A binder for this site on the TetR-like C-terminal domain-containing protein from Streptococcus had to cover nonpolar and aromatic groups spread over several helices while also accommodating the charged and polar side chains among them. Shielding nonpolar surface from water generally favors association, whereas burying a polar group without a partner carries a cost.

Target sequence: MKAQIGRASFYRYYSSLEDVLSQQSRHLMQEWGREFEANPQSTPDRVFQSLFQHFQEHKEFYSILYRYQLTQVIVDTIKEKIELTADLPNDVAYGKSFFAYAIFGWINEWISRGMTENPTQLNQLFQEQAGVILGTLQALYRQE

Starting binder, a three-helix minibinder of 64 residues: SDEDDIRRLLLAIIEAAIVIEENAPGMSPEERRRARSRTGSDLLFAIFARYSPMGRRLFRRLRQ

Predicted complex (target, then binder):
């Protein structure tokens, strides 16, 4: 009985913690988006650099998610930011999901490796890899 | 519409990538990297505009 009560209290605490962290993650992401768009000096080519900077500036918060194995909160926050909803046509929903997980995968690898690149360097790598992939696909397609 | 304009942007990006790869043998490694990074940047933004309301608002801003 005491062990089951302790277990039940633990699961209520963990669920409450996840809810708090999820709400904070959504708040931070929305705040970032609002601030980026409100700045008239913001340019589209700096969107992802600004996003990486956001993760670095809030490193302590995001590290809590890793400590508690709650990194799904990050991808769920990205999905919400791009408005991936249940009522979308399937092809749109799959595209949004693919994009959200691609962004998450890039950021997650950077965090797991210790954030050794600064946000400007990380963005340069992001742009370079996208360009390399595009060029590779075009070259292979053209050989057909 | 925004969808049509984003589609046209994506087609322009593909055409730019074709030109870059056709001219790549005459470029230095650094010139190739910069050219590919530029189209990579454009591609990432076009995808962002395609799938994100925030990206779409920024796309509209860029057009004027």
């Amino acid at each position: 009985m005491k062990a089951q009560i302790g277990r039940a209290s633990f699961y209520r605490y963990y669920s409450s913690l996840e809810d708090v962290l999820s709400q904070q993650s959504r708040h931070l992401m929305q705040e970032w988006g609002r601030e980026f768009e409100a700045n008239p000096q913001s340019t589209p080519d700096r969107v992802f650099q600004s996003l990486f900077q956001h993760f670095q500036e809030h490193k302590e918060f995001y590290s809590i998610l890793y400590r508690y194995q709650l990194t799904q909160v990050i991808v769920d926050t990205i999905k919400e930011k791009i408005e991936l909803t249940a009522d979308l046509p399937n092809d749109v929903a799959y595209g949004k999901s693919f994009f959200a997980y691609a962004i998450f995968g890039w950021i997650n690898e950077w965090i797991s490796r210790g954030m050794t690149e600064n946000p400007t360097q990380l963005n340069q790598l992001f742009q370079e890899q996208a360009g390399v992939i595009l060029g590779t696909l075009q070259a292979l397609y053209r050989q057909e | 519409s925004d969808e049509d304009d984003i589609r046209r942007l994506l087609l322009a990006i593909i055409e730019a990538a074709i030109v870059i790869e056709e001219n790549a043998p005459g470029m230095s490694p650094e010139e190739r990297r910069r050219a590919r990074s530029r189209t990579g940047s454009d591609l990432l933004f076009a995808i962002f505009a395609r799938y994100s309301p925030m990206g779409r608002r920024l796309f509209r801003r860029l057009r004027q």

Nothing was measured in a laboratory; all structures and outcomes were computational predictions. At each step, a script made one or two substitutions in the parent, the best binder up to that point, and the variant was compared with that parent.

## Step 1: L44G/Y51F

In binder helix 2, L44 lay against target F48, F126, Q127 and A130, while Y51 covered target G95, K96 and F99 and made a backbone hydrogen bond to K96. With L44G/Y51F, predicted binding went down sharply. The variant could not be placed reliably on the target, so its contacts were unknown. Glycine removes a side chain and tends to loosen helices, a plausible cause, although the two substitutions were not separated.

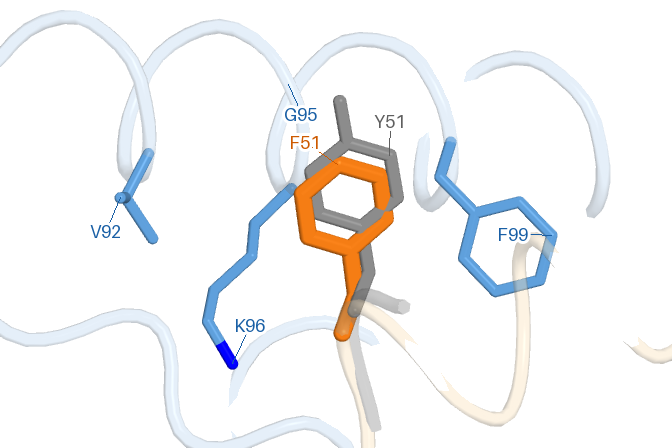
Y51F is shown with the old side chain in gray, the new one in orange, and target V92, G95, K96 and F99 in blue. Dashes in these pictures mark polar contacts in a single prediction; the text goes by what most predictions agree on, which may be fewer bonds.

## Step 2: E21N/F48W

Binder E21, in helix 1, rested on target G135, and binder F48, in helix 2, met target V47, F48 and F99. For E21N/F48W, the computed binding verdict was strongly unfavorable. N21 hydrogen-bonded to target Q138, and W48 kept the old partners while also reaching target I103. The added contacts did not explain the loss, though the indole may have been too bulky.

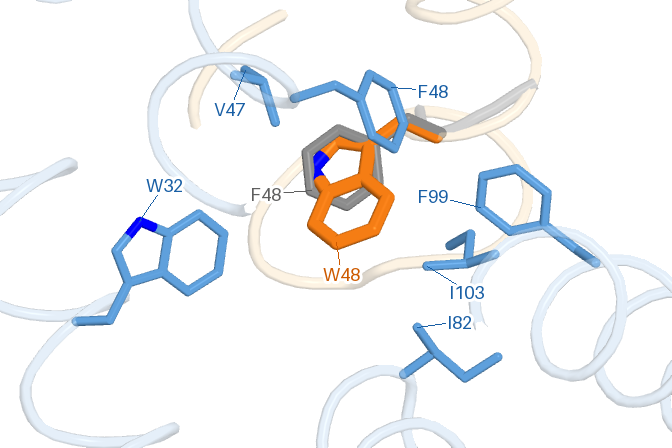
F48W is shown among target W32, V47, F48, F99 and I103.

## Step 3: S37H/G40Q

In binder helix 2, S37 only grazed target Q127 and E128, as G40 did target Q127, A130 and G131. When S37H/G40Q was tried, modelled binding dropped. H37 hydrogen-bonded to target Q127, and Q40 pressed against the glycine's former neighbors. Contacts appeared elsewhere, including with target L137 and Y141, but binder E21, R33 and R36 lost their packing. The larger side chains may have shifted how the binder sat.

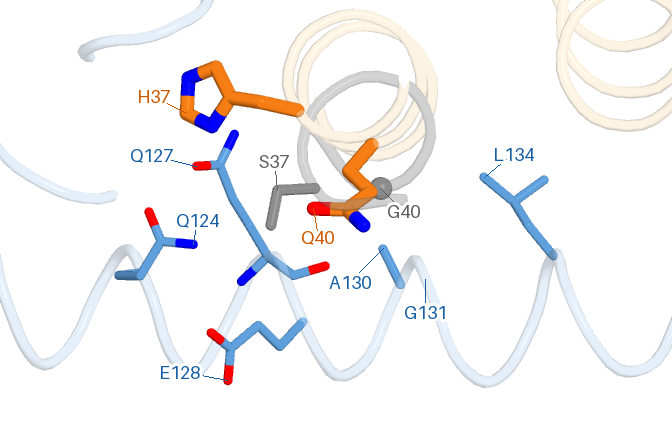
S37H/G40Q is shown beside target Q127, E128, A130 and G131.

## Step 4: M54F

Binder M54, in helix 3, nestled against target W32, G33, F36 and E37. The predicted outcome of M54F was a greatly destabilized complex. F54 retained these partners and added target K81, so lost contacts were not the explanation. A rigid ring may have fitted this surface less well than flexible methionine.

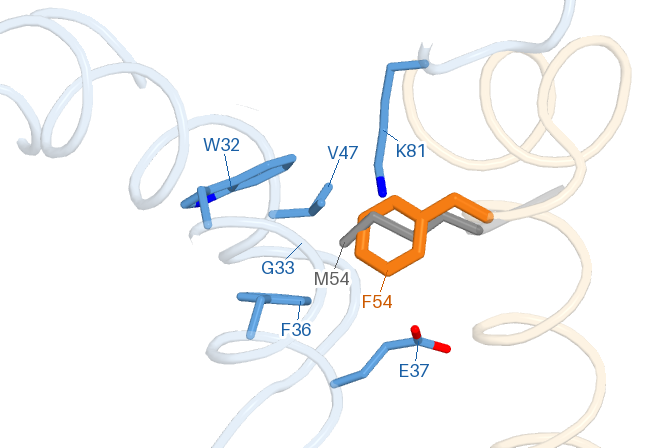
M54F is shown with target W32, G33, F36, E37 and K81.

## Step 5: Y51W

Binder Y51 lay across target G95, K96 and F99 at the end of binder helix 2. With Y51W, the complex was expected to form far less readily. W51 touched the same residues, but the backbone hydrogen bond to target K96 disappeared. Despite new polar contacts nearby, binder F48 came away from target F48 and F99, and binder P53 from target I82. The larger ring probably disturbed the surrounding nonpolar fit.

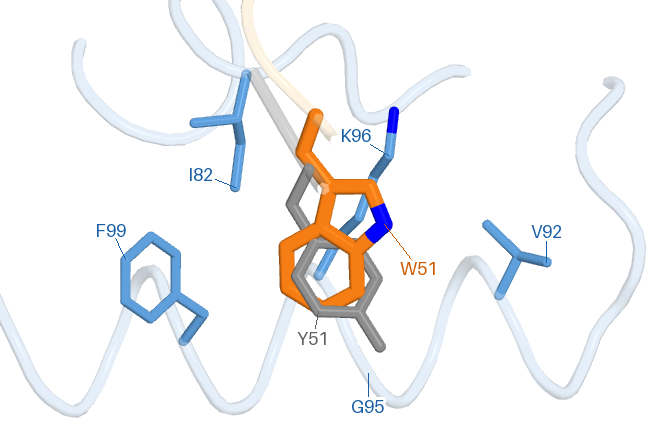
Y51W is shown near target I82, G95, K96 and F99.

## Step 6: I14S/T39V

Binder I14, in helix 1, made only glancing contact with target Q138, as did binder T39, in helix 2, with target G131 and L134. In the model, I14S/T39V appeared to leave the binder better at binding, and this variant became the parent. Both new residues remained peripheral, and binder R36 eased away from target G131, so the contacts offered no clear explanation. Neither substitution could be credited alone.

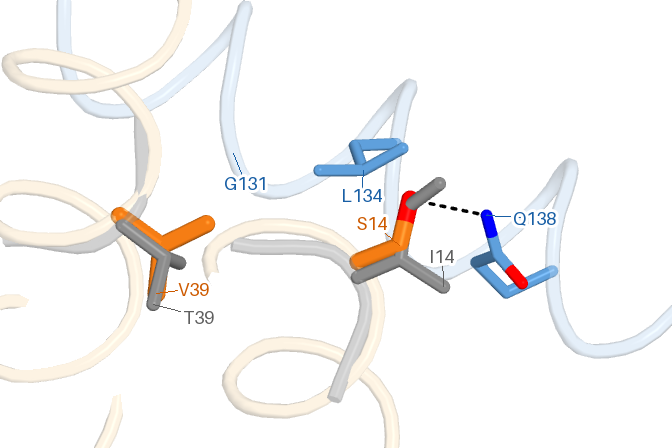
I14S/T39V is shown with target G131, L134 and Q138.

## Step 7: M54F

In the new parent, binder M54 still contacted target W32, G33, F36 and E37. With M54F, predicted binding went down. The ring again kept those neighbors and reached target K81, suggesting that shape mattered more here than an additional contact.

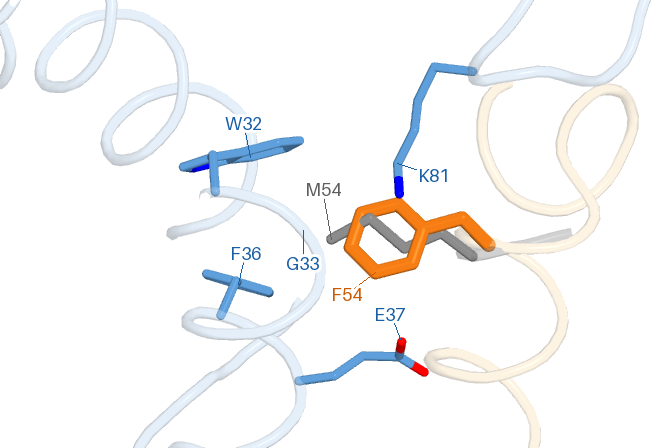
M54F is shown against target W32, G33, F36, E37 and K81.

## Step 8: R33I/R57M

Binder R33, in helix 2, leaned on target E128, and binder R57, in helix 3, formed a salt bridge with target E37. The computed verdict on R33I/R57M was strongly unfavorable for binding. I33 and M57 still touched the respective glutamates but could not offset their charge. The salt bridge from binder E22 to target R142 and the hydrogen bond from binder R61 to the target S42 backbone also vanished. Removing positive charge beside acidic residues was a likely cause.

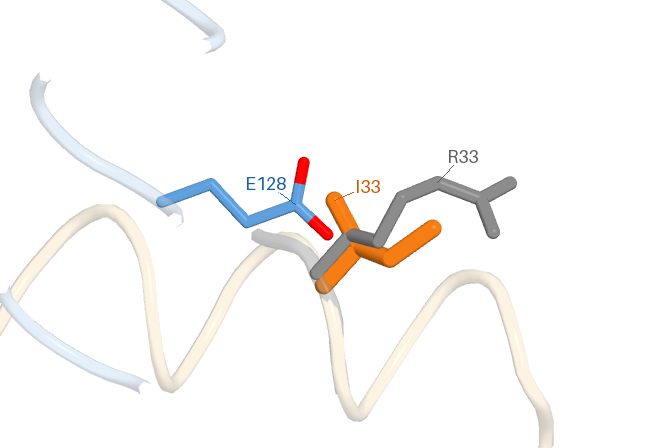
R33I is shown next to target E128.

## Step 9: R36E/L44F

In binder helix 2, R36 lightly brushed target Q127, E128, G131 and V132, while L44 sat against target F48, F126, Q127 and A130. When R36E/L44F was tried, modelled binding fell steeply. E36 contacted target V132, and F44 kept the leucine's partners. Repulsion near target E128 or crowding by the ring could have contributed, but the contacts established neither.

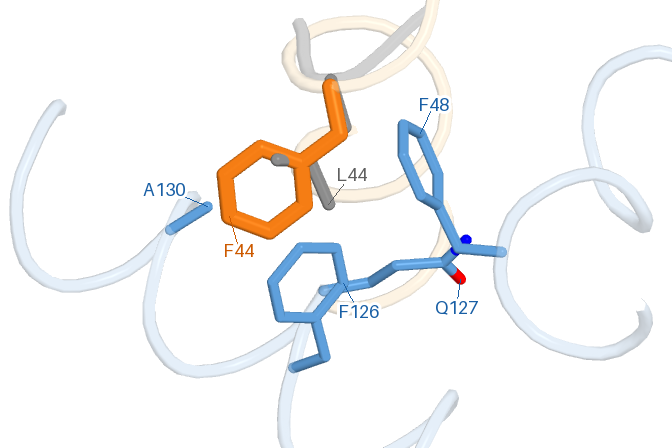
L44F is shown among target F48, F126, Q127 and A130.

## Step 10: S37R

Binder S37, in helix 2, scarcely reached target Q124, Q127 and E128. The predicted outcome of S37R was a more stable complex, and the substitution was carried forward with I14S/T39V. R37 lay against all of those residues and formed a salt bridge with target E128. Its length and positive charge probably outweighed the loss of the hydrogen bond between binder R61 and the target S42 backbone.

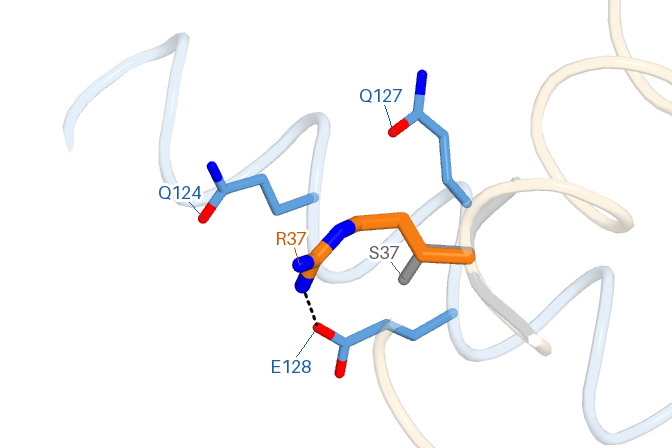
S37R is shown with target Q124, Q127 and E128.

## Step 11: G40Y/I47W

In binder helix 2, G40 skimmed target Q127, A130 and G131, and I47 rested on target F99. After G40Y/I47W, the complex was expected to form much less readily. Y40 met target Q127, G131 and V132, and W47 added target L134. However, binder A17, E21 and R37 lost their packing against target L134, G135 and Q127, respectively. One or both rings may have wedged the helices apart.

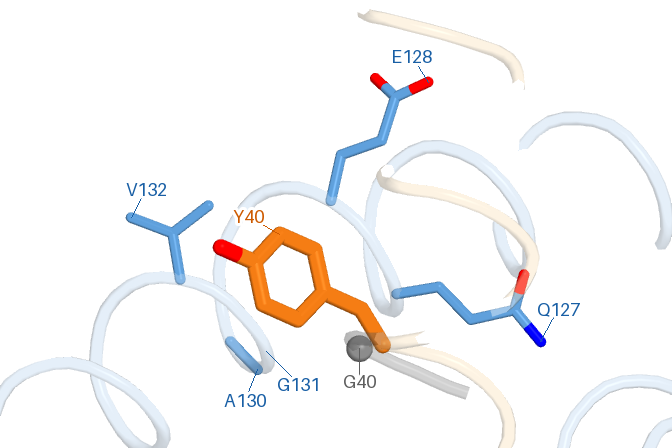
G40Y is shown beside target Q127, A130, G131 and V132.

## Step 12: M54F

With binder R37 in place, M54 remained against target W32, G33, F36 and E37. In the model, M54F appeared to leave the binder worse at binding. F54 gained target K81 but this time lost target F36. Phenylalanine had now fared poorly in three parents, which pointed to a local mismatch.

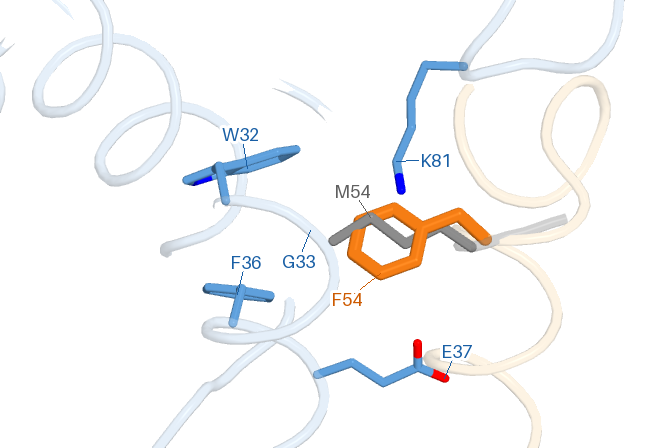
M54F is shown alongside target W32, G33, F36, E37 and K81.

## Step 13: S41A

Binder S41, in helix 2, touched target Q127 and hydrogen-bonded to it. With S41A, predicted binding stayed about the same, and the parent was retained. A41 kept the contact without the hydrogen bond. That bond probably contributed little, perhaps because water could satisfy the same groups.

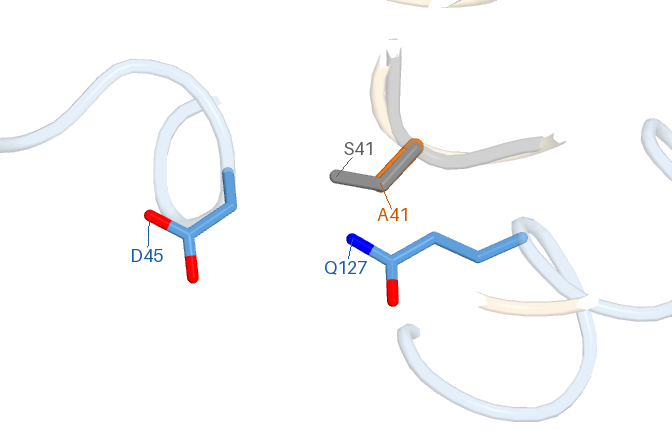
S41A is shown with target D45 and Q127.

## Step 14: M54K

Binder M54 lay against the rings of target W32 and F36, as well as target G33 and E37. For M54K, the computed binding verdict was strongly unfavorable. K54 formed a salt bridge with target E37, but lost both aromatic partners and approached the like charge of target K81. Binder S52 lost contact with target I82, and binder R61 lost its hydrogen bond to the target E37 backbone. The new ion pair apparently could not replace methionine's nonpolar fit.

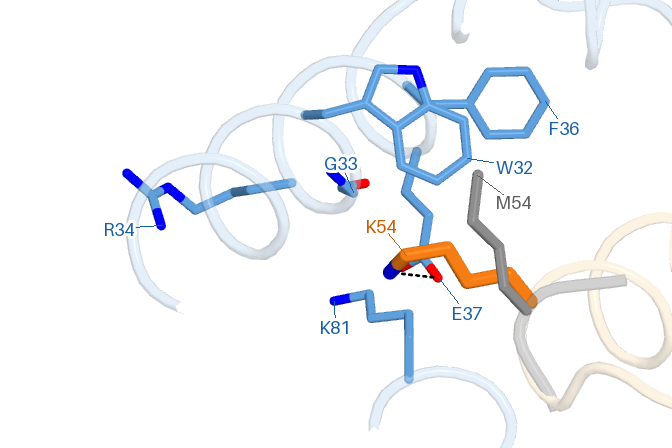
M54K is shown among target W32, G33, F36, E37 and K81.

## Step 15: F45Y/Y51L

In binder helix 2, F45 contacted target P44, and Y51 covered target G95, K96 and F99. When F45Y/Y51L was tried, modelled binding dropped. Both new residues kept these partners, and the backbone hydrogen bond to target K96 survived, leaving no obvious cause in the contacts. Leucine may have covered the surface less well than a flat ring, or the added hydroxyl on Y45 may have been poorly accommodated.

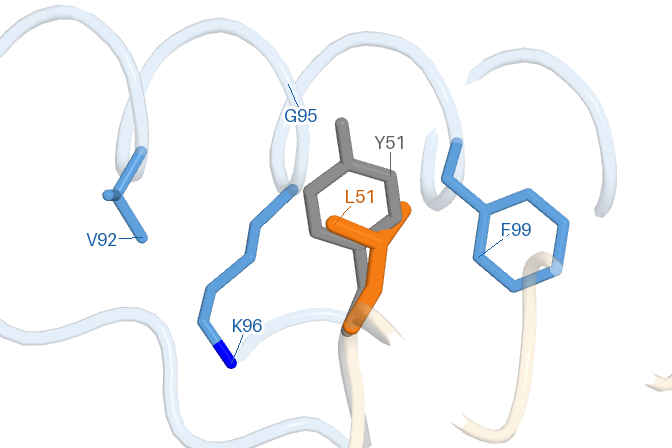
Y51L is shown near target V92, G95, K96 and F99.

## Step 16: I47L/F48L

In binder helix 2, I47 touched target F99, and F48 met target V47, F48 and F99. I47L/F48L was predicted to leave the stability of the complex essentially unchanged, and it was not carried forward. The leucines preserved the same contacts. Together with step 2, this suggested that the patch suited moderately sized nonpolar side chains without requiring an aromatic ring.

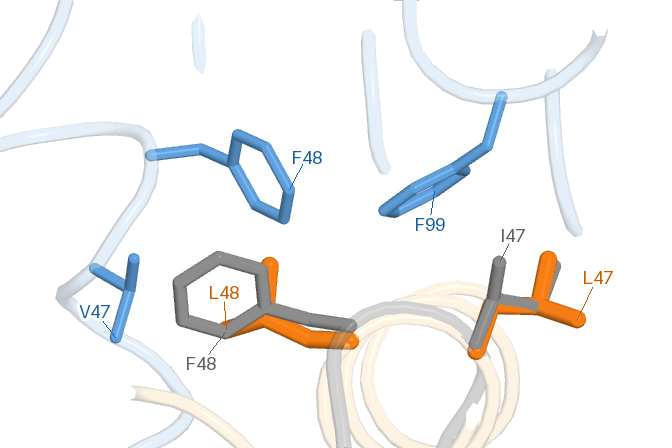
I47L/F48L is shown against target V47, F48 and F99.

## Step 17: R36I

In this parent, binder R36 in helix 2 again rested on target G131. With R36I, the complex was expected to form less readily. I36 contacted target G131 and V132, while binder E21 came away from target G135. Both replacements tried at position 36 removed a long, positive side chain near target E128, so charge or reach may have mattered.

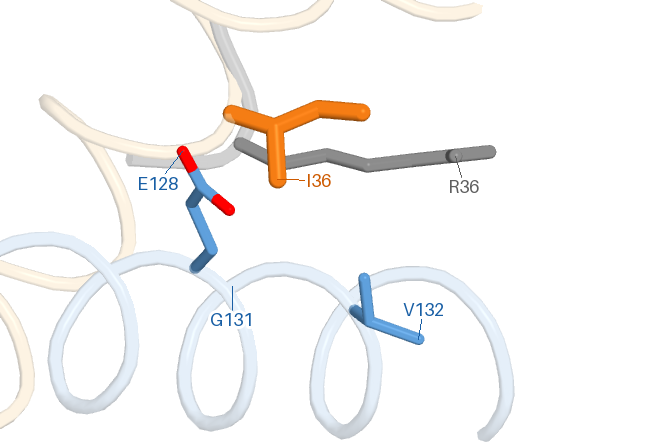
R36I is shown with target E128, G131 and V132.

## Step 18: I13V/L62A

Binder I13, in helix 1, only grazed target L134, and binder L62, in helix 3, lay against target P44. In the model, I13V/L62A appeared to leave the binder no better or worse at binding, and the parent was kept. V13 remained marginal, A62 hardly reached target P44, and binder R61 regained its hydrogen bond to the target S42 backbone. The leucine contact was probably minor, or its loss was compensated.

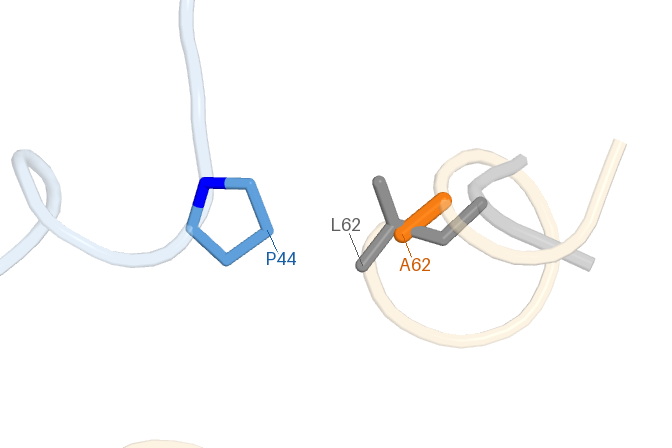
L62A is shown beside target P44.

## What the predictions favored

The best design was the I14S/S37R/T39V variant from step 10. It was predicted to bind far better than the starting design, and its interface was modelled with confidence.

Final binder sequence: SDEDDIRRLLLAISEAAIVIEENAPGMSPEERRRARRRVGSDLLFAIFARYSPMGRRLFRRLRQ

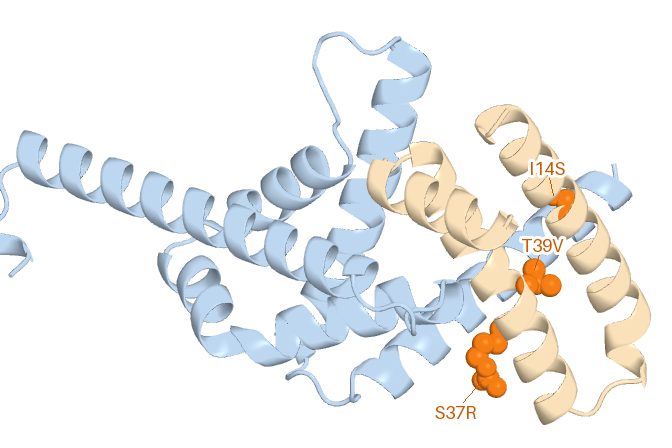
The final complex is shown with the target in pale blue, the binder in pale orange and the side chains changed by I14S/S37R/T39V as orange spheres.

The predictions favored a closely fitted nonpolar core: binder L44 against target F48 and F126, binder I47, F48 and Y51 around target F99, and binder M54 against target W32 and F36. Methionine was preferred to phenylalanine or lysine at position 54, and tyrosine to tryptophan at 51. Leucines were tolerated together at 47 and 48, while the case for leucine at 44 rested on paired substitutions.

Around that core, the predictions favored long, positive side chains facing the target's glutamates. The clearest example was binder R37 with target E128, supported by binder R36 and, less directly, R33 and R57. Binder S14 and V39 were favored as a pair for unclear reasons, whereas the S41 hydroxyl and the bulk of L62 seemed dispensable. The changes to avoid, by these predictions, were placing lysine in the methionine site, removing the arginines near target E37 and E128, and enlarging core side chains. Binder position 40, facing target A130 and G131, was probably best left small, although both larger replacements there came with a second substitution.